# Shaping a Minibinder Against a Nocardia Potassium Transporter

A single lysine, long and positively charged, sits on one strand of this binding site. Around it lie more strands and loops, rich in alanine and threonine and dotted with arginines and aspartates. The target is a potassium transporter from Nocardia, or possibly one domain of it, and the binder is a 70-residue minibinder that meets it with two helices and the loop between them. Every structure and outcome here is computed, and none comes from a binding experiment.

Target sequence: MDLTLKTETFGQDDQSWLASAEGTDRARTITLDLSTFAGADYTDGYLKSGWTLRKLGSGKYGKRSDGDTEAIAGHLLTAVRVPTGATKVAGALLWHGAVYAAKVPNPPNAAGQATAKAVSYF

Starting binder sequence: SSRRLRFLLNVIREALEFYEEGELTEEYVVDQIIDLMRAFRLMGAVEEVLEVLRNYPSIRRKFKRRMGLN

Folding the sequences together gives this model.
Amino acid sequence: MDLTLKTETFGQDDQSWLASAEGTDRARTITLDLSTFAGADYTDGYLKSGWTLRKLGSGKYGKRSDGDTEAIAGHLLTAVRVPTGATKVAGALLWHGAVYAAKVPNPPNAAGQATAKAVSYF
Amino acid sequence: SSRRLRFLLNVIREALEFYEEGELTEEYVVDQIIDLMRAFRLMGAVEEVLEVLRNYPSIRRKFKRRMGLN
């Protein structure tokens, strides 16, 4: 019996960075700005779920690094296939919920975690 | 759940807007639809997806082929 299907890896994506299911039913559709990511950020042509995101002045969402001044807007809820030649792509934002900070692709430091208004870090 | 279904359909509509702008290919949109259906465990939401695709016959046909439909 394959019990891994019951732990809910959501298709091709490992969501072990989620500390609870809270907020996963309330995700927002967002536009990802692909210029904020580099080729080293991709895994087999995907952006893995869990990426710490910031809201940009354009209204799109991008990779957040610990040196960025923008608050954590949330985390990429589902992995996104990286389109060839595109500058943007649709994605899902977890804006409210519970997250294992060390398990996301770009773990935020304590100062970054304190900027998140609706995410609890463990 | 119905929230996950509404969310899925909203992301598909956004992907179609990007396709109309020339940002995404038909193949990418079909891939992303299926990726999201799997991620949200909504593989049974075929009729709802086909309705969103009603005005995109080429994408709709490719999606049906990928889902094993006529």

All mutations are made in the binder. Each mutant is compared with the parent sequence, the best design so far, and replaces it only if it is predicted to be better.

## 1. E14→D and E21→Q

Together, E14→D and E21→Q give a predicted loss. On helix 1, E14 lies against target T29 and A90 and hydrogen-bonds to T31, while the shorter aspartate reaches only T29. Glutamine at 21 trades a salt bridge with target K88 for a neutral hydrogen bond. Either the lost reach or the lost charge could be responsible.

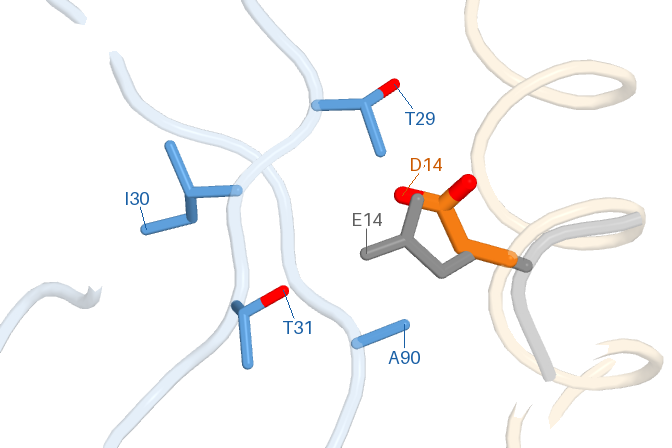
E14→D near target T29, T31 and A90, with the old side chain in gray, the new one in orange and target residues in blue. In every panel, a dashed line is a polar contact in that particular model; the text goes by what most predictions agree on, which may be fewer bonds.

## 2. Q32→N and A39→G

The mutant with Q32→N and A39→G shows a large predicted loss, and its position on the target becomes uncertain. In the parent sequence, Q32 hydrogen-bonds to the backbone of target A90, and A39 rests on target F10 and T78. Asparagine may be too short for that bond, and glycine may loosen helix 2.

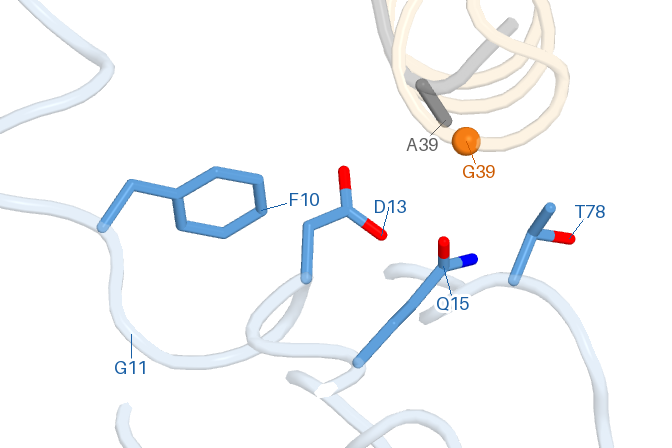
A39→G with target F10, D13 and T78.

## 3. E23→M and F40→Q

Combining E23→M with F40→Q brings a large predicted loss, with no reliable model of the complex. The binder's loop residue E23 hydrogen-bonds to both the backbone and side chain of target T87 and lies along K88. F40, on helix 2, covers target L77 and T78. The pair removes an acid and a hydrophobic ring at once, so their effects cannot be separated.

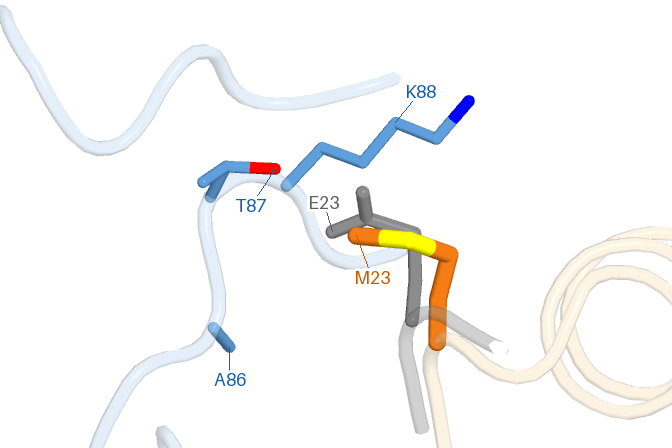
E23→M with target A86, T87 and K88.

## 4. E21→D and R41→Y

A large predicted loss follows E21→D and R41→Y, and the binder finds no convincing placement. Aspartate keeps the charge of E21 but may fall short of target K88. R41, in a binder loop, only grazes target E8, so the original contacts say little about what tyrosine does there.

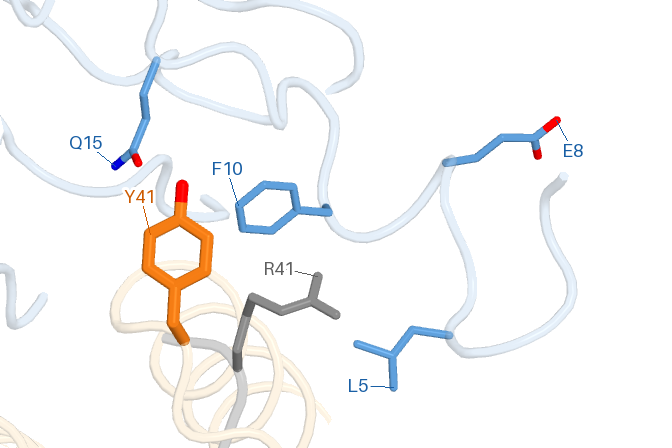
R41→Y with target L5, E8 and F10.

## 5. E23→V

E23→V gives a predicted loss. Valine still touches target K88, but it has no polar group, and the hydrogen bonds to target T87 disappear. Binder A39 also leaves target F10. Nonpolar contact alone seems a poor substitute for glutamate in this loop.

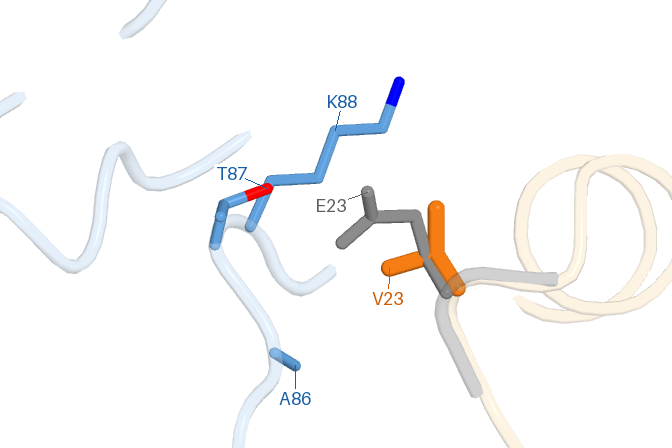
E23→V with target A86, T87 and K88.

## 6. R3→Y

R3→Y leaves predicted binding about the same. At the start of helix 1, R3 forms a salt bridge with target D25 but also sits near the positive charge of target R26. Tyrosine stays against D25 and sheds both the attraction and the repulsion, which may roughly cancel. Binder A39 loses target F10 here too, suggesting that this contact matters little.

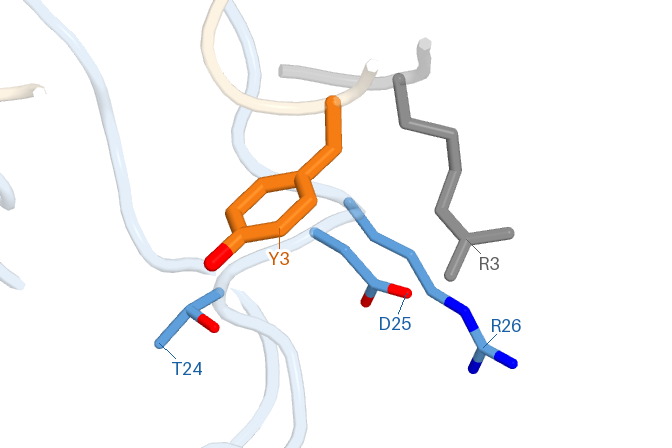
R3→Y with target T24, D25 and R26.

## 7. A15→Q and L24→Q

With A15→Q and L24→Q, the predicted loss is large. Position 15 merely brushes target A90, before and after. The loop residue L24 rests on target P83, whereas glutamine leaves the proline and only skims K88 and V89. Binder Q32 also loses its bond to the A90 backbone. Giving up a hydrophobic contact is a plausible cause, though the bulkier residue at 15 may contribute.

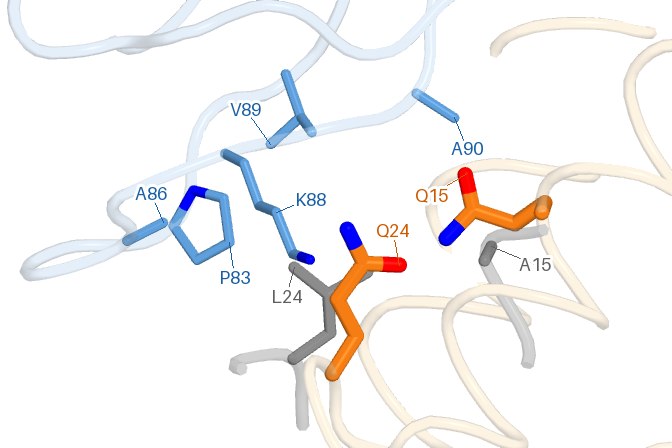
L24→Q and A15→Q with target P83, K88, V89 and A90.

## 8. Y28→H

Y28→H causes a large predicted loss. From helix 2, the tyrosine lies across target R81, P83 and V89 and hydrogen-bonds to the R81 backbone. The smaller histidine still touches R81 and P83 but loses V89 and the hydrogen bond, and binder D35 loses its salt bridge with R81. New contacts from binder R4 to target D25 and binder L36 to target T78 do not compensate. This spot appears to need tyrosine's length and hydroxyl.

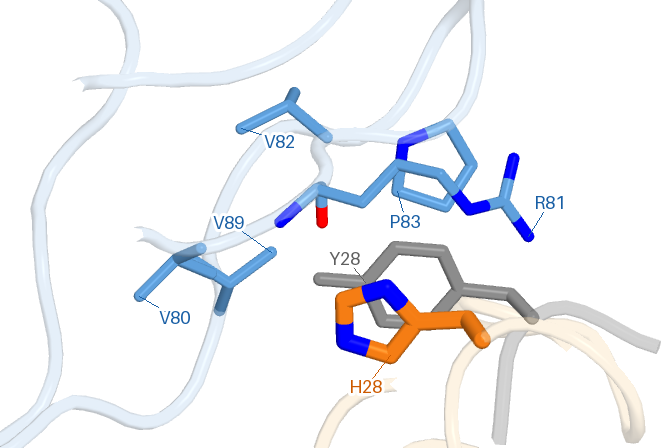
Y28→H with target R81, P83 and V89.

## 9. R3→V and R4→W

The pair R3→V and R4→W makes little predicted difference. Valine remains against target D25, without the salt bridge. R4 has only a glancing contact with D25, while tryptophan settles on target T24 and L77. Covering more surface does not by itself guarantee a gain.

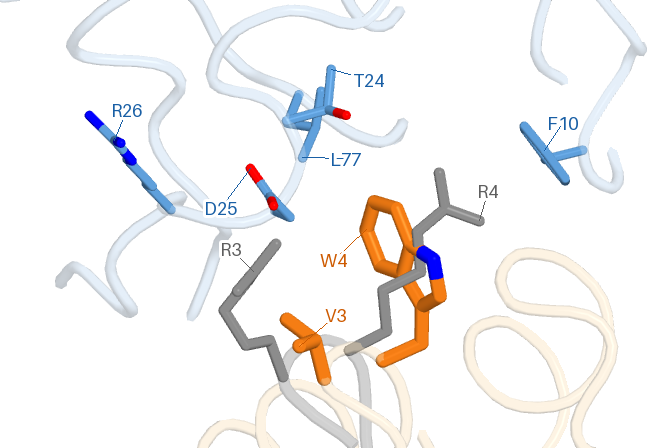
R4→W and R3→V with target T24, D25, R26 and L77.

## 10. E23→N

For E23→N, the result is a predicted loss. Asparagine touches target A86 and hydrogen-bonds to the backbone of T87 and K88, but gives up the bond to the T87 side chain. Binder A39 again leaves target F10. Since a polar replacement loses as valine does, glutamate's length or its negative charge near K88 probably matters.

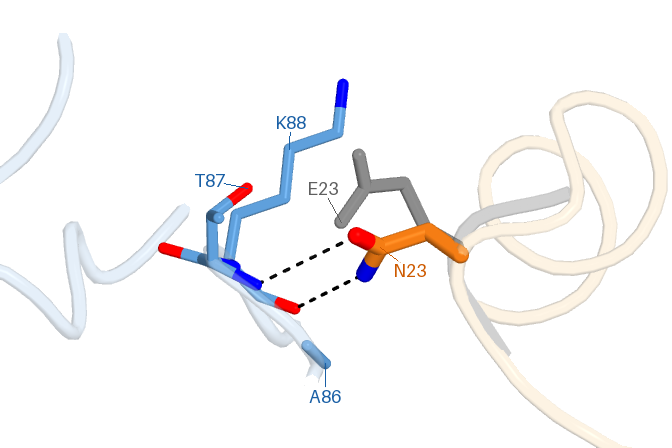
E23→N with target A86, T87 and K88.

## 11. R3→H

Predicted binding is essentially unchanged by R3→H. Histidine hardly reaches target D25, and the salt bridge, the repulsion from target R26 and the contact of binder A39 with target F10 all vanish. Arginine at position 3 looks dispensable.

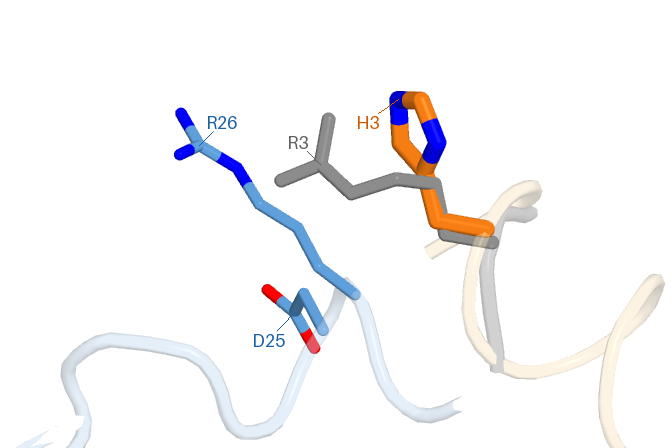
R3→H with target D25 and R26.

## 12. R3→F and N10→S

R3→F with N10→S yields a predicted gain, and this mutant becomes the parent sequence. Phenylalanine spreads over target D25, R26 and A27 without arginine's charge conflict. Further along helix 1, serine hydrogen-bonds to target T29, which asparagine only brushed. Binder A39 lets go of target F10. The earlier replacements of R3 were neutral, so the gain may come from phenylalanine's wider contact, from the serine, or from both.

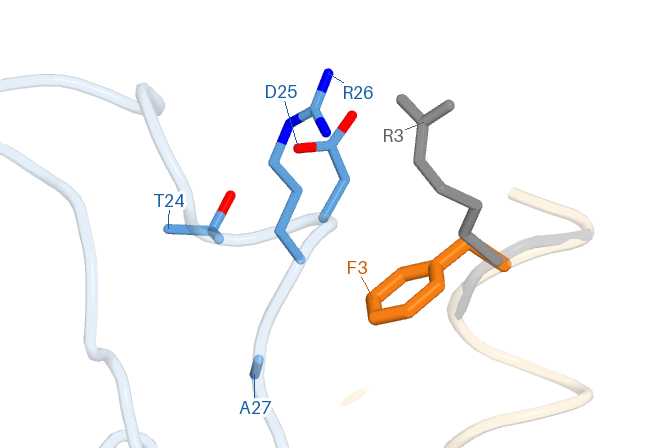
R3→F with target D25, R26 and A27.

## 13. E23→N and L24→I

Pairing E23→N with L24→I produces a predicted loss. This time asparagine bonds to the side chain of target T87 as well as the backbone of T87 and K88, and it touches A86. Isoleucine, branched closer to the backbone than leucine, keeps only faint contact with target P83 and its neighbors. E23→N already loses on its own, so the cost of isoleucine is unclear.

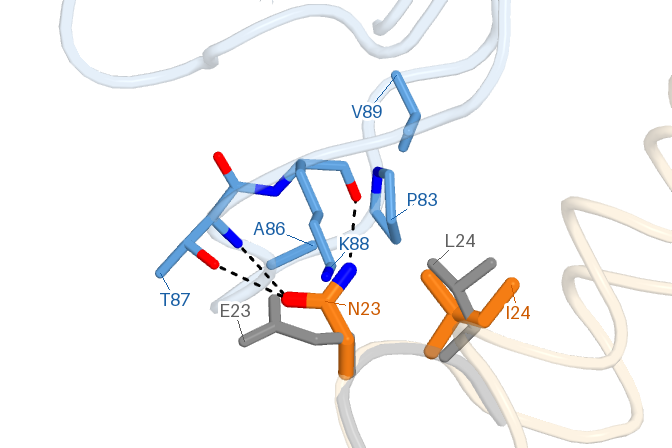
E23→N and L24→I with target P83, T87 and K88.

## 14. E14→Y

E14→Y brings a predicted gain and is carried forward. Tyrosine gives up glutamate's hydrogen bond to target T31, but keeps T29 and A90, adds I30 and bonds to the T29 backbone. Binder V11 slips off T29. A broad ring probably covers these strands better than an acid does, which also fits the earlier loss in the mutant carrying the shorter aspartate.

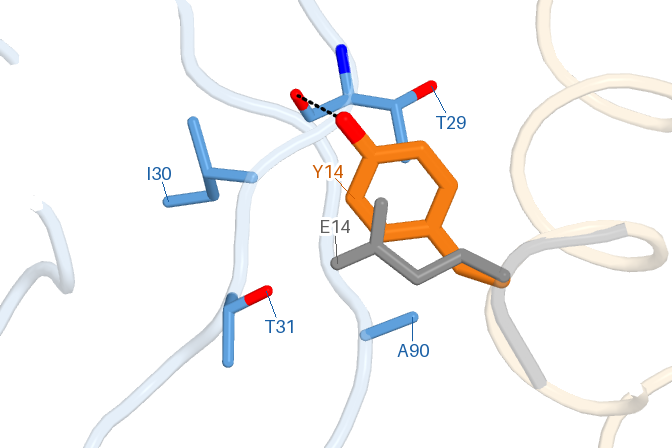
E14→Y with target T29, I30, T31 and A90.

## 15. E23→R

The predicted loss from E23→R is large. Arginine still bonds to target T87, though not to its backbone, and puts a positive charge beside target K88. Binder L24 loses target P83, Y28 loses V89, and Y14 loses its bond to the T29 backbone. Repulsion may be shifting the binder, and the contacts gained, binder V11 with target T29 and a salt bridge from binder D31 to target R81, do not rescue it.

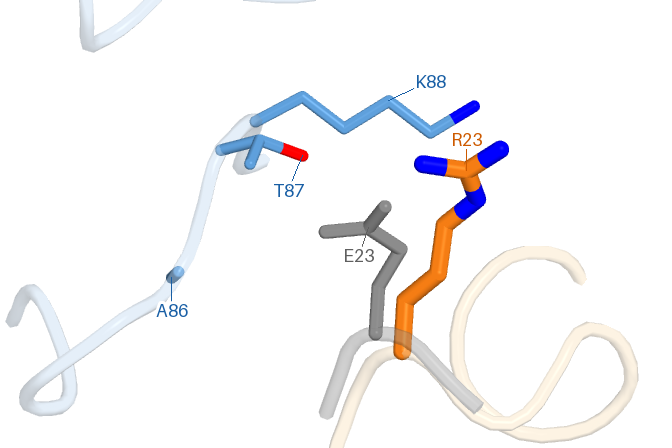
E23→R with target A86, T87 and K88.

## 16. E23→H

E23→H leads to a large predicted loss. Histidine touches target K88 and bonds to T87, but misses the T87 backbone. Binder L24 leaves target P83, and binder Y14 and D35 lose hydrogen bonds to target T29 and Y46, while binder V11 regains T29. Histidine is mostly neutral, so repulsion alone is unlikely to explain the losses at 23. Glutamate's combination of shape and negative charge is the likelier requirement.

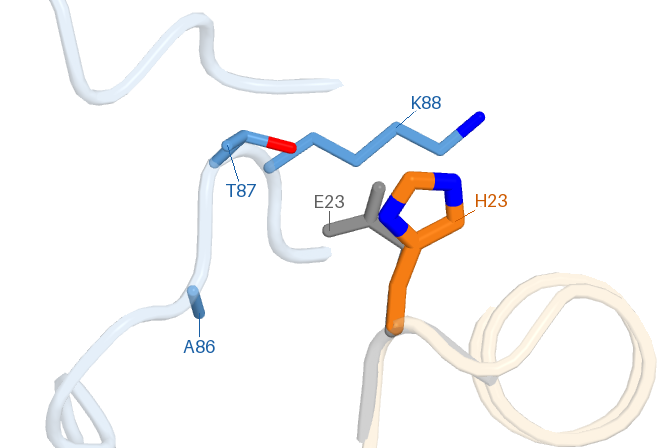
E23→H with target A86, T87 and K88.

## 17. F7→L and R38→F

F7→L and R38→F together give a predicted gain, making this mutant the new parent sequence. Just before this change, F7 touches only target A27, whereas leucine reaches A27, R28 and A92. R38 lies against target F10, but F38 has no lasting contact with the target. Binder F3 recovers contact with target R26 and A27, and binder V11 with T29, although Y14 loses its backbone bond. Leucine may let helix 1 sit more snugly, but neither mutation is tested alone.

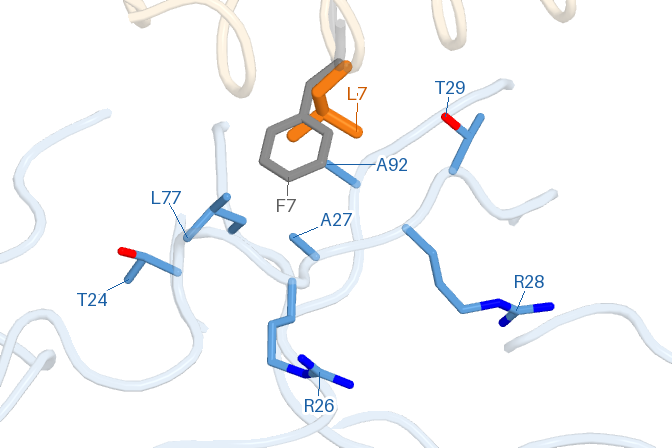
F7→L with target A27, R28 and A92.

## 18. F40→L

F40→L makes no clear predicted difference, so F40 stays. Leucine only grazes target T78, but binder L36 now meets that threonine, perhaps making up for it. Binder L7 loses target R28, and binder V11 loses target A90. The ring at 40 does not seem essential when the replacement is hydrophobic.

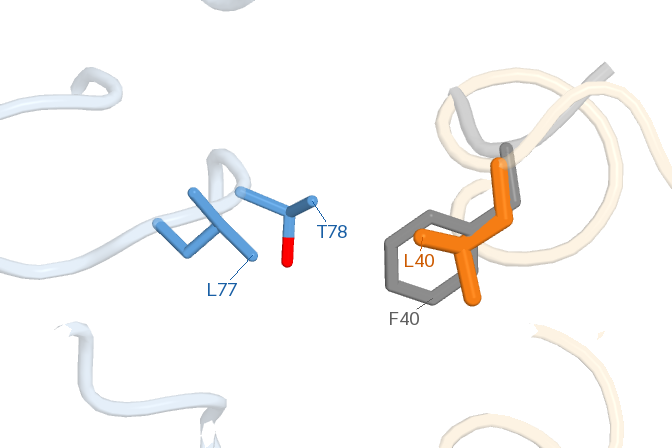
F40→L with target L77 and T78.

## 19. V11→L and A39→Y

With V11→L and A39→Y, predicted binding holds about level, and neither is kept. Leucine adds target G91 and A92 to valine's T29 and A90, while binder L7 loses A92. Tyrosine extends from target T78 to T9, D13 and A79. There seems to be room for larger side chains, but the contacts do not explain why they bring no gain.

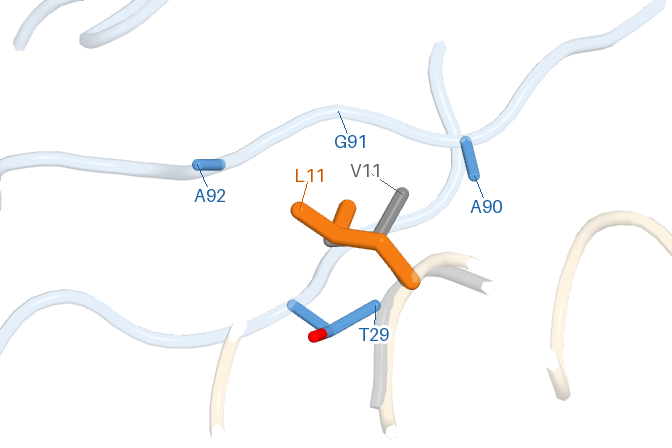
V11→L with target T29, A90, G91 and A92.

## What this target wants from a binder

The best design overall is mutant 17, which carries R3→F, F7→L, N10→S, E14→Y and R38→F. It shows a large predicted gain over the start, and its interface is modelled with confidence.

Final binder sequence: SSFRLRLLLSVIRYALEFYEEGELTEEYVVDQIIDLMFAFRLMGAVEEVLEVLRNYPSIRRKFKRRMGLN

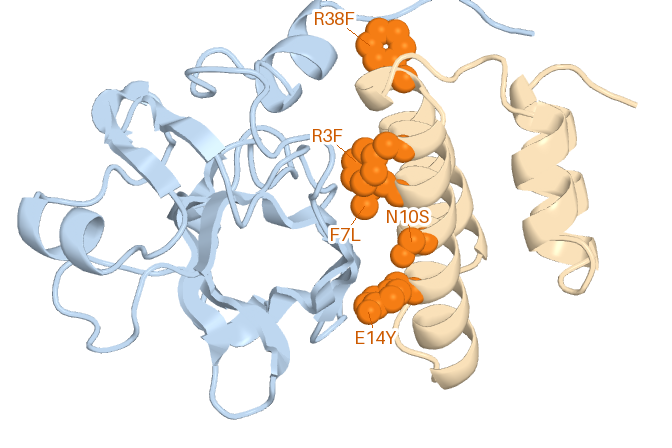
The final complex, with the target in pale blue, the binder in pale orange and side chains that differ from the start as orange spheres.

Along helix 1, the predictions favor a largely hydrophobic face. Binder F3 and L7 cover target D25 to R28, S10 offers a hydroxyl to target T29, and V11, Y14 and the unchanged F18 lie over target T29 to T31 and K88 to A90. Among the retained mutations, only the tyrosine at 14 is shown to help on its own.

Near the target's K88, they favor glutamate. Binder E23 bonds to target T87, and every mutant that replaces it loses. Binder E21, which pairs with K88, and L24, which rests on target P83, also look worth keeping, though both are changed only alongside other mutations.

On helix 2, they favor tyrosine at 28, spanning target R81, P83 and V89. The best design also keeps binder Q32 bonded to the target A90 backbone, D31 and D35 beside target R81, and nonpolar A39 and F40 on target T78.

The predictions argue against a positive charge beside target K88, a smaller ring at binder position 28 and, more tentatively, shortened polar side chains at 14, 21 and 32 or a polar residue at 24. Extra bulk at 4, 11 and 39 adds contacts with no predicted gain in the combinations tried.